Side-chain edits in a minibinder against a Flavobacteriaceae ABC transporter ATPase

The target, an ABC transporter ATPase or possibly one domain of it: MYVPYNTLPDTARVWIYQSNRKFNEQEKEKISEMTTDFVEQWTRHGENVRGSFTMLYDQFLIIAVDQNFVEVSGCSIDASVKLVQQIQVQFQVDMLNKLAIAYKEGDEIKITPMANFTQLAKAGTVKSDTVVFNNMVNSKKGVATLWEVPAAESWHARFFN

The starting binder, 89 residues long: SELNLSPEEQKEFNQGLMEIYIEQLKMLLLEQGLGPEEIRMILKQYAEALGKLNPRMKELIEEFIRNNKVFTREEIEELIEKLRKEVYN

Folding the sequences together gives this model.
């Protein structure tokens, strides 16, 4: 069943879908409606399965479940990809590109291909203390503590010898 | 005009980038709890990116996609090792 995101335990499993652009208020409302309906249907067949989502920076959709939902059905995991594919078509965005790096430059969040980020790192334009978004985190706790961090504190450290 | 690299510097840069792609691919596929369709989608993305740097890596990934439907941990680890060996050929 759908529950508020803040009611999920820190151990809740998450998936982070990064959009190539920010959503406006109208788009966020439609995405919230679509995602709520998805979560309700997705968790309906699991006993005591609780699911939610949140959107951070108007750009990162975070889908979350409590319990071992992943172990119950592998096809259910693919269902969240299908939701994101629908969002991509409806809003003309890319949210499934795992090679897109998000990082902070001042107050802005910039997105660039990984190959370009590598070039920026070699040139010194981004540094090991540049704030990045580690979309590899897999828990609600990880979103709170390990997601928005200096590059040196994430897998992005590999760009800096 | 971003980076002016000698041929040897470009080769070293490309090898470093391939290593980053391969390790990211491993982390995504083994630590994210993904379904087969999302795994297939990620593999296709990395095949294109790695293939621009080394065409044999694209061939290996595409063959892996064709020959596997479930993508077990053992199968994924075997692919990763093959890709690592291709970085330095």
């Amino acid at each position: 069943m759908y529950v508020p995101y803040n009611t999920l335990p820190d151990t809740a499993r998450v998936w982070i879908y990064q959009s190539n652009r920010k959503f406006n208020e109208q788009e966020k409302e439609k995405i919230s409606e679509m995602t709520t309906d998805f979560v309700e249907q997705w968790t309906r067949h699991g006993e005591n399965v609780r699911g939610s989502f949140t959107m951070l920076y108007d750009q990162f959709l975070i889908i979350a479940v409590d319990q071992n939902f992943v172990e119950v059905s592998g096809c259910s995991i693919d269902a969240s990809v299908k939701l994101v594919q629908q969002i991509q078509v409806q809003f003309q965005v890319d949210m499934l590109n795992k090679l897109a790096i998000a990082y902070k430059e001042g107050d802005e969040i910039k997105i660039t291909p990984m190959a370009n980020f590598t070039q920026l790192a070699k040139a010194g334009t981004v540094k090991s203390d540049t704030v990045v978004f580690n979309n590899m985190v897999n828990s609600k706790k990880g979103v709170a503590t390990l997601w928005e961090v200096p590059a040196a504190e994430s897998w992005h450290a590999r760009f800096f010898n | 005009s971003e980076l002016n690299l000698s041929p040897e510097e470009q080769k070293e840069f490309n090898q470093g980038l391939m290593e980053i792609y391969i390790e990211q691919l491993k982390m995504l596929l083994l630590e994210q709890g993904l379904g087969p369709e999302e795994i297939r989608m990620i593999l296709k993305q990395y095949a294109e990116a790695l293939g621009k740097l080394n065409p044999r890596m694209k061939e290996l990934i595409e063959e892996f996609i064709r020959n596997n439907k479930v993508f077990t941990r053992e199968e994924i680890e075997e692919l990763i090792e093959k890709l690592r060996k291709e970085v330095y050929n």

The binder's first helix lies against target Met114, Ala115, Thr118, Gln119 and Lys122, and continues past Met136, Trp155, Arg158 and Phe159. A loop passes target Arg13 and leads into the second helix, which starts at target Asp78 and runs by Val81, Leu96, Lys98 and Leu99.

All structures and binding changes here are computed predictions, not experimental observations. Each variant is made from, and compared with, the best design so far, called the parent sequence. Edits are always in the binder.

1. What does Glu23Leu + Met27Tyr + Met41Phe do? Prediction: affinity is expected to stay about the same, and the parent sequence is kept. Leu23 rests on target Arg158 as the glutamate does, and Phe41 takes over the contact with target Leu96. Tyr27 gives up methionine's packing on target Met136 and Trp155 and only grazes Met136. New contacts from binder Tyr46 and Ala49, to target Lys98 and Leu99 respectively, may offset that loss.

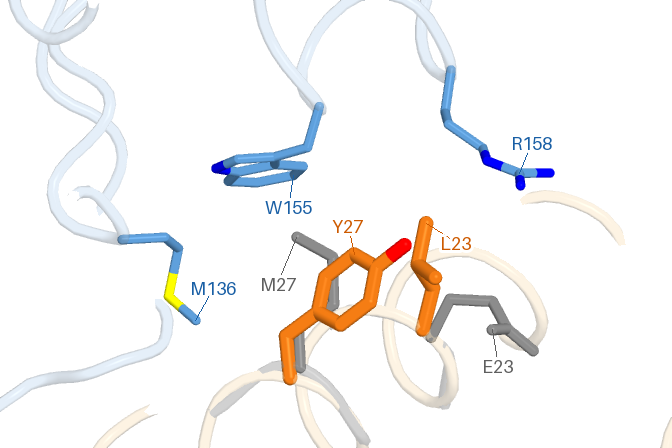
Met27Tyr and Glu23Leu near target Met136, Trp155 and Arg158, with old side chains gray, new ones orange and target residues blue. In every panel, a dashed line is a polar contact in that particular model; the text counts only contacts that most of the models share.

2. How does Glu37Pro + Ile42Asn + Tyr46Lys fare? Prediction: it is predicted to bind far worse and is dropped. In the parent sequence, the Glu37 backbone hydrogen-bonds to target Asp78, while Ile42 and Tyr46 lie against target Lys98 and Leu99. The variant cannot be placed reliably, so its contacts are unknown. Proline has no backbone NH to donate, and the other edits make packing positions more polar. Any of these could contribute.

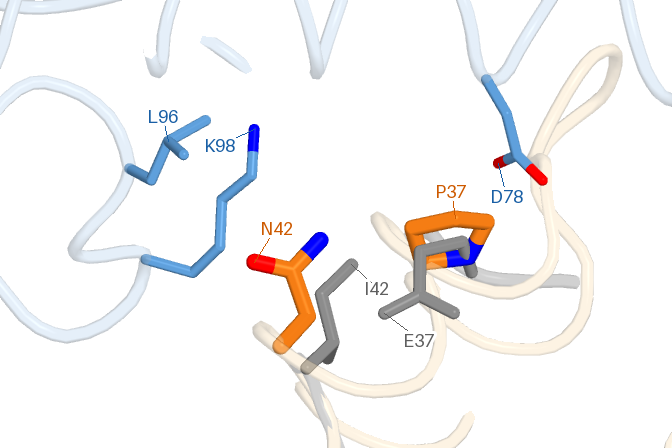
Glu37Pro and Ile42Asn, overlaid on the parent's pose, with target Asp78, Leu96 and Lys98.

3. What about Leu17Thr + Gly35Lys? Prediction: the pair is computed to be strongly unfavorable, and the parent sequence stays. Before the edits, Leu17 covers target Ala115, and Gly35 in the loop skims target Gly74, Ile77 and Asp78. No dependable bound structure emerges afterward. Threonine may be too short and polar to replace leucine, or the loop may need glycine's flexibility.

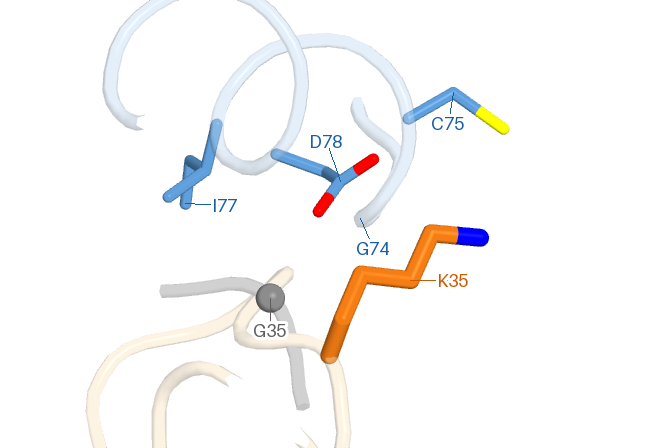
Gly35Lys beside target Gly74, Cys75, Ile77 and Asp78.

4. Where does Phe13Gly + Met41Ile land? Prediction: it comes out far ahead in the prediction and becomes the parent sequence. Removing the ring at 13 gives up packing on target Thr118, Gln119 and Lys122, leaving a faint touch on Lys122. Ile41 only brushes target Val81, Gln85 and Leu96, where methionine sits against Leu96. These local losses do not explain the result. Nearby, however, binder Gln45 now meets target Asn97, and binder Tyr46 leans on target Lys98 and hydrogen-bonds to its backbone. The second helix may be better seated, though neither edit can be credited alone.

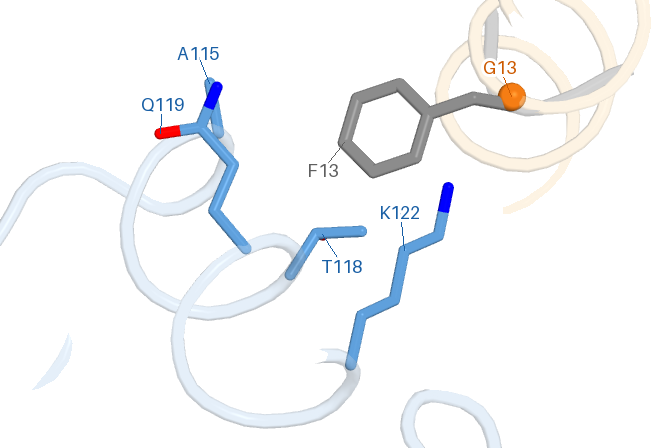
Phe13Gly opposite target Ala115, Thr118, Gln119 and Lys122.

5. What follows from Leu28Trp + Pro36Asn? Prediction: the computed effect is neutral, and neither edit is kept. Trp28 lies on target Lys98 and Met136 just as leucine does, suggesting room for a larger hydrophobic group. Asn36 makes a backbone hydrogen bond to target Asp78, which proline hardly reaches, but binder Tyr46 loses its packing on target Lys98.

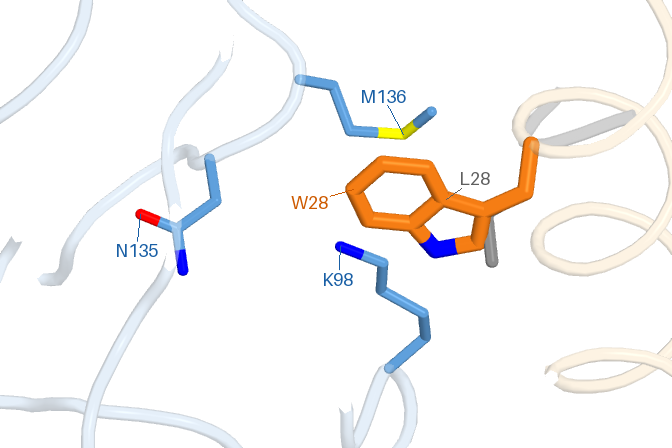
Leu28Trp with target Lys98, Asn135 and Met136.

6. How does Ile20His + Gly33Leu compare? Prediction: it comes out about level, leaving the parent sequence in place. Ile20 contacts target Met114, Arg158 and Phe159, while histidine keeps Arg158 and Phe159 and adds hydrogen bonding to the arginine. Leu33 turns glycine's light touch on target Ile77 into packing, and its backbone bonds to target Trp15. Binder Gln32 meanwhile loses its hydrogen bonds to target Arg13 and Met136, so gains and losses may cancel.

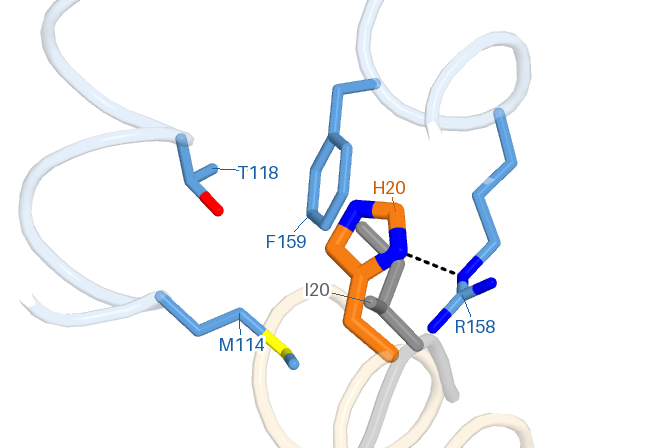
Ile20His among target Met114, Thr118, Arg158 and Phe159.

7. What happens with Glu38Tyr + Ile41Met + Tyr46Phe? Prediction: it is predicted to bind about as well and is not adopted. Tyr38 trades glutamate's salt bridge with target Lys98 for a hydrogen bond, and lies against target Tyr17, Val81 and Lys98. Met41 regains target Leu96. Phe46, lacking the hydroxyl, holds on to target Leu99 but loses Lys98. The added packing plausibly compensates.

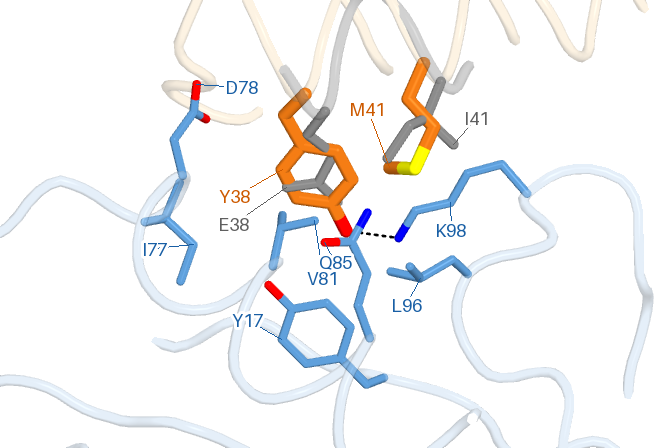
Glu38Tyr and Ile41Met with target Tyr17, Asp78, Val81, Leu96 and Lys98.

8. And Gly13Ser + Leu17Val + Glu31Met? Prediction: these edits are expected to reduce affinity and are discarded. Ser13 gains a hydrogen bond to target Lys122, and position 31 remains at the fringe of target Asn138. The shorter Val17 loses target Ala115 and scarcely reaches Thr118. Binder Tyr21 leaves target Leu99 and bonds to the Ala115 backbone, while binder Tyr46 loses target Lys98. The new polar contacts seem not to repay the lost packing.

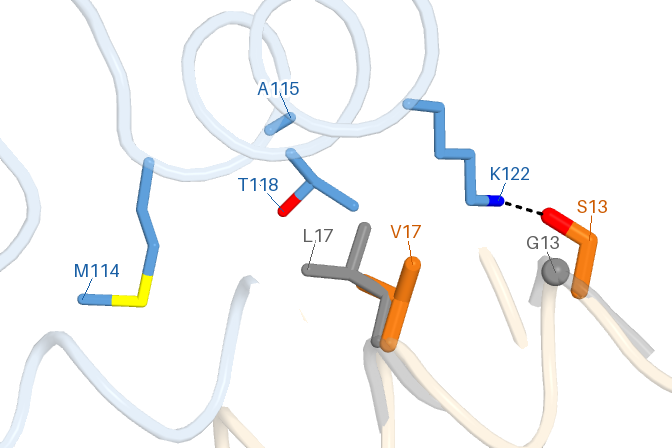
Leu17Val and Gly13Ser facing target Met114, Ala115, Thr118 and Lys122.

9. What is the effect of Leu28His + Gln32Glu + Tyr46Phe? Prediction: the predicted effect is negative, so the parent sequence stands. His28 keeps leucine's contacts with target Lys98 and Met136, but is more polar. Glu32 retains the backbone bond to target Arg13 yet loses Met136, probably because a carboxylate cannot donate a hydrogen bond as glutamine's amide can. Phe46 again lets go of target Lys98. A new salt bridge from binder Glu31 to target Arg13 is apparently not enough.

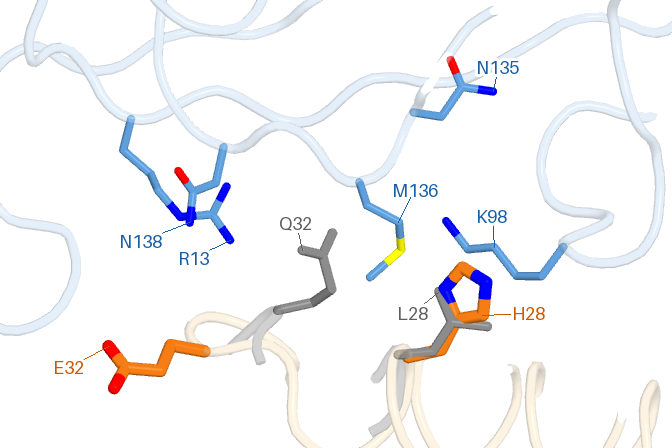
Gln32Glu and Leu28His near target Arg13, Lys98 and Met136.

10. How does Glu2Asp + Leu28Lys turn out? Prediction: it comes out far behind in the prediction and is set aside. Position 2 has no lasting target contact with either residue. Lys28 loses leucine's packing on target Lys98 and Met136, and the hydrogen bonds from binder Tyr46 and Gln32 to those residues' backbones also go. The likelier cause is therefore at 28, where a positive charge replaces a hydrophobic group beside a target lysine.

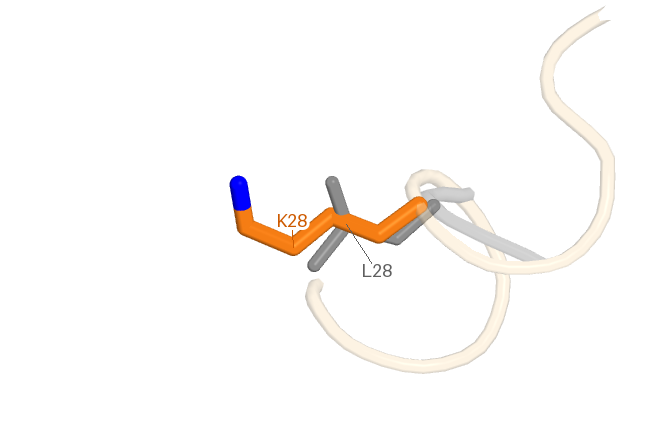
Leu28Lys, with the parent binder overlaid on the variant's pose.

11. What do we get from Leu34Ala + Glu38Tyr + Ile41Leu? Prediction: computed affinity is essentially unchanged, and so the parent sequence remains. Position 34 is marginal to target Ile77 before and after. Tyr38 keeps the backbone bond to target Asp78 and spreads over Ile77, Val81 and Lys98 at the cost of the salt bridge. Leu41 settles on target Leu96. Extra packing here brings no clear predicted benefit.

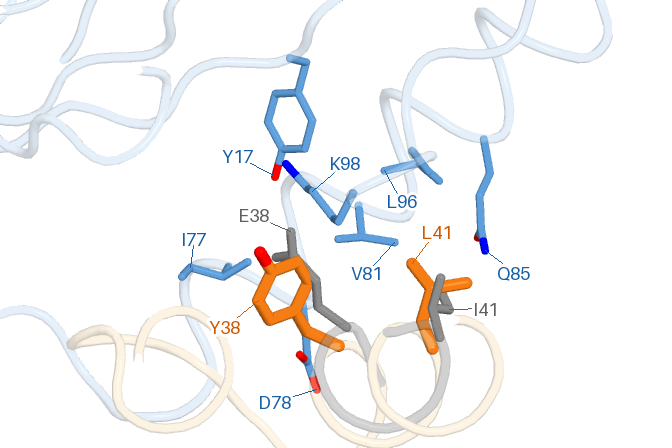
Glu38Tyr and Ile41Leu with target Ile77, Asp78, Val81, Leu96 and Lys98.

12. How does Gly13Phe + Glu37Asp + Glu38Thr fare? Prediction: it is expected to enhance affinity and becomes the parent sequence. Phe13 again covers target Thr118, Gln119 and Lys122. Thr38 gives up the salt bridge to target Lys98, stays on Val81 and adds a side-chain hydrogen bond to Asp78. The backbones at 37 and 38 remain bonded to target Asp78, although Asp37 puts a like charge close to it. The ring and the hydroxyl may outweigh that repulsion, but their shares cannot be separated.

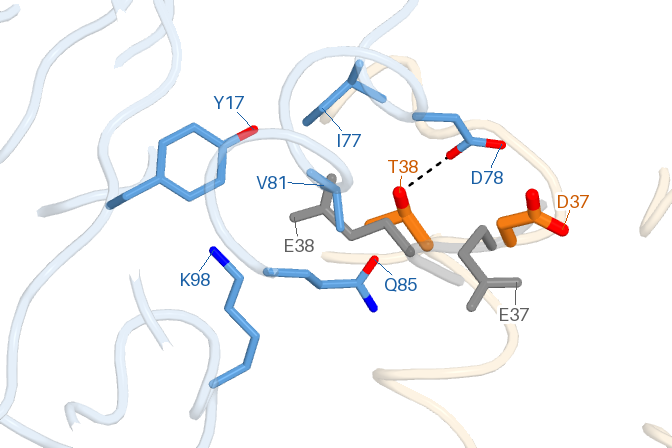
Glu38Thr and Glu37Asp near target Asp78, Val81 and Lys98.

13. What does Leu17Trp + Thr38Lys do? Prediction: the predicted effect is strongly negative, and the edits are dropped. In the parent sequence, Leu17 rests on target Ala115 and Thr38 engages target Asp78 and Val81. The variant's placement is too uncertain to read contacts from. Tryptophan may crowd the target's helix, while lysine removes the hydroxyl and could repel target Lys98.

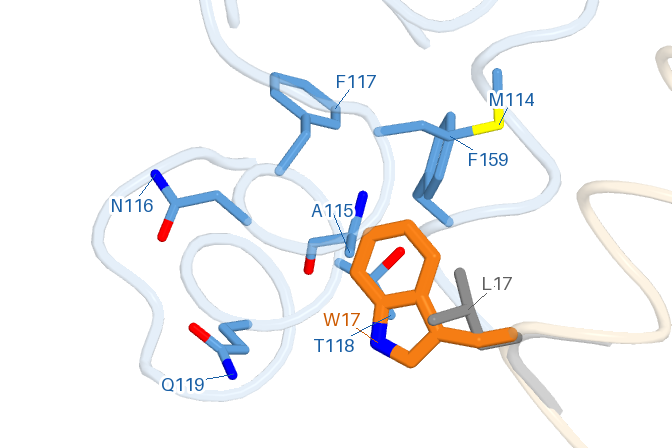
Leu17Trp, overlaid on the parent's pose, with target Met114, Ala115, Thr118, Gln119 and Phe159.

14. Where does Glu23Gln + Asp37Thr land? Prediction: it is computed to be neutral and is not carried forward. Gln23 preserves the contact with target Arg158. Thr37 replaces the like-charge pairing at target Asp78 with a hydrogen bond and packing, while binder Met27 slips off target Trp155. Either these changes balance or the repulsion costs little.

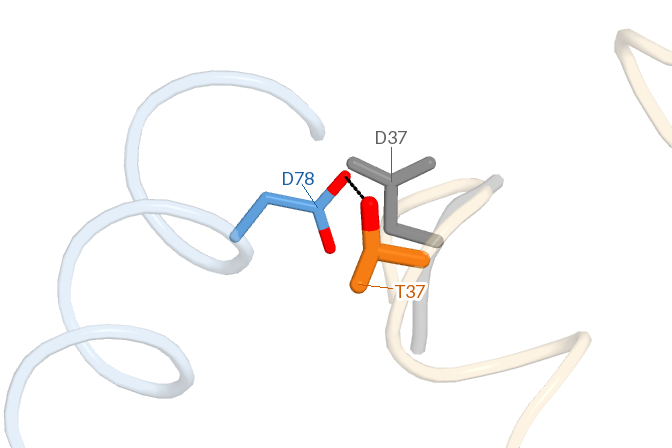
Asp37Thr beside target Asp78.

15. What about Phe13Ser + Gln24Leu + Gly35Arg? Prediction: it is predicted to bind worse, and the parent sequence holds. Ser13 swaps the ring's packing for a hydrogen bond to target Lys122, and Leu24 adds target Met114 to the Trp155 contact. Where glycine makes only glancing contact, Arg35 bonds to the backbone of target Gly74 and forms a salt bridge with Asp78. But binder Asp37 and Thr38 lose their backbone bonds to that aspartate, so arginine may be competing with the start of its own second helix.

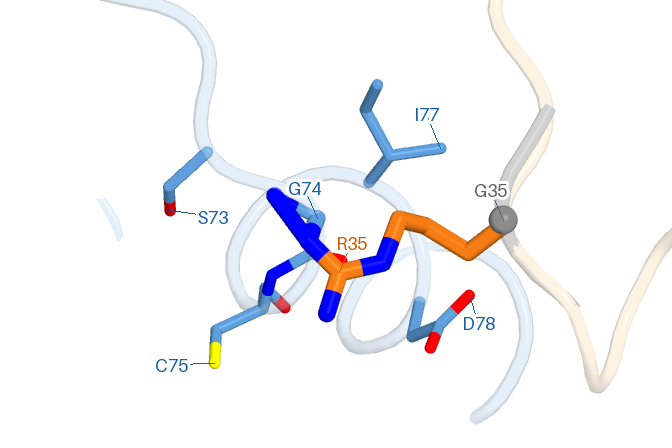
Gly35Arg with target Ser73, Gly74, Cys75, Ile77 and Asp78.

16. How does Ser1Gln + Gln24Ala compare? Prediction: it finishes about even, and neither edit is kept. Unlike serine, Gln1 skims target Leu120, Ala123 and Thr125. Ala24 still meets target Trp155 and adds Met114, which suggests that glutamine's amide is dispensable here. A new salt bridge from binder Glu19 to target Arg158 brings no evident net gain.

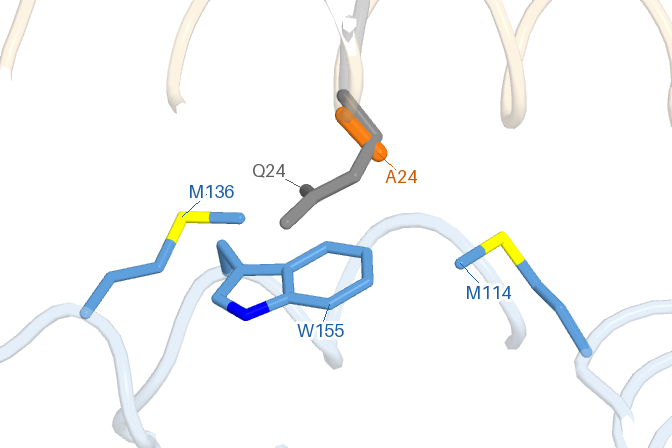
Gln24Ala near target Met114, Met136 and Trp155.

The best design overall is variant 12: SELNLSPEEQKEFNQGLMEIYIEQLKMLLLEQGLGPDTIRIILKQYAEALGKLNPRMKELIEEFIRNNKVFTREEIEELIEKLRKEVYN

It differs from the start by Glu37Asp + Glu38Thr + Met41Ile, with Phe13 removed and then restored. It is predicted to bind far better than the start, and its interface is modelled with confidence.

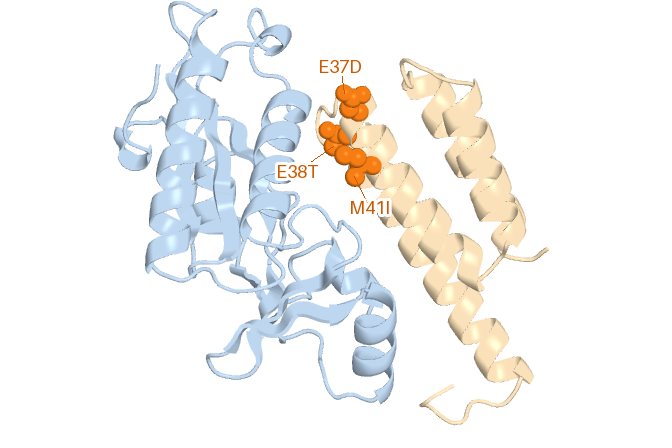
The whole final complex, target pale blue and binder pale orange, with side chains that differ from the start as orange spheres.

What, then, does this target want? On the binder's first helix, the predictions favor leucine at 17 against target Ala115, and a hydrophobic residue at 28 against target Lys98 and Met136. Binder Ile20, Tyr21 and Met27 extend that surface over target Phe159, Leu99, Met114 and Trp155. Binder Phe13 packs broadly, though a design can do well without it, and positions 23 and 24 look tolerant.

In the loop and second helix, the favored design has Gln32 bonding to target Arg13 and Met136, and the backbone at 37 and 38 bonding to target Asp78, joined by the Thr38 hydroxyl. Isoleucine at 41 makes little contact itself, but accompanies closer engagement of binder Gln45 and Tyr46 with the target loop from Leu96 to Leu99.

The predictions disfavor variants with smaller or much larger residues at 17, histidine or lysine at 28, or a positive residue at 35. Proline at 37, lysine at 38 or 46, and asparagine at 42 are also suspect. All of these edits come in combinations, so each warning is an inference. Across the site, a new hydrogen bond or salt bridge seems to offer little when existing packing or backbone bonds are lost along with it.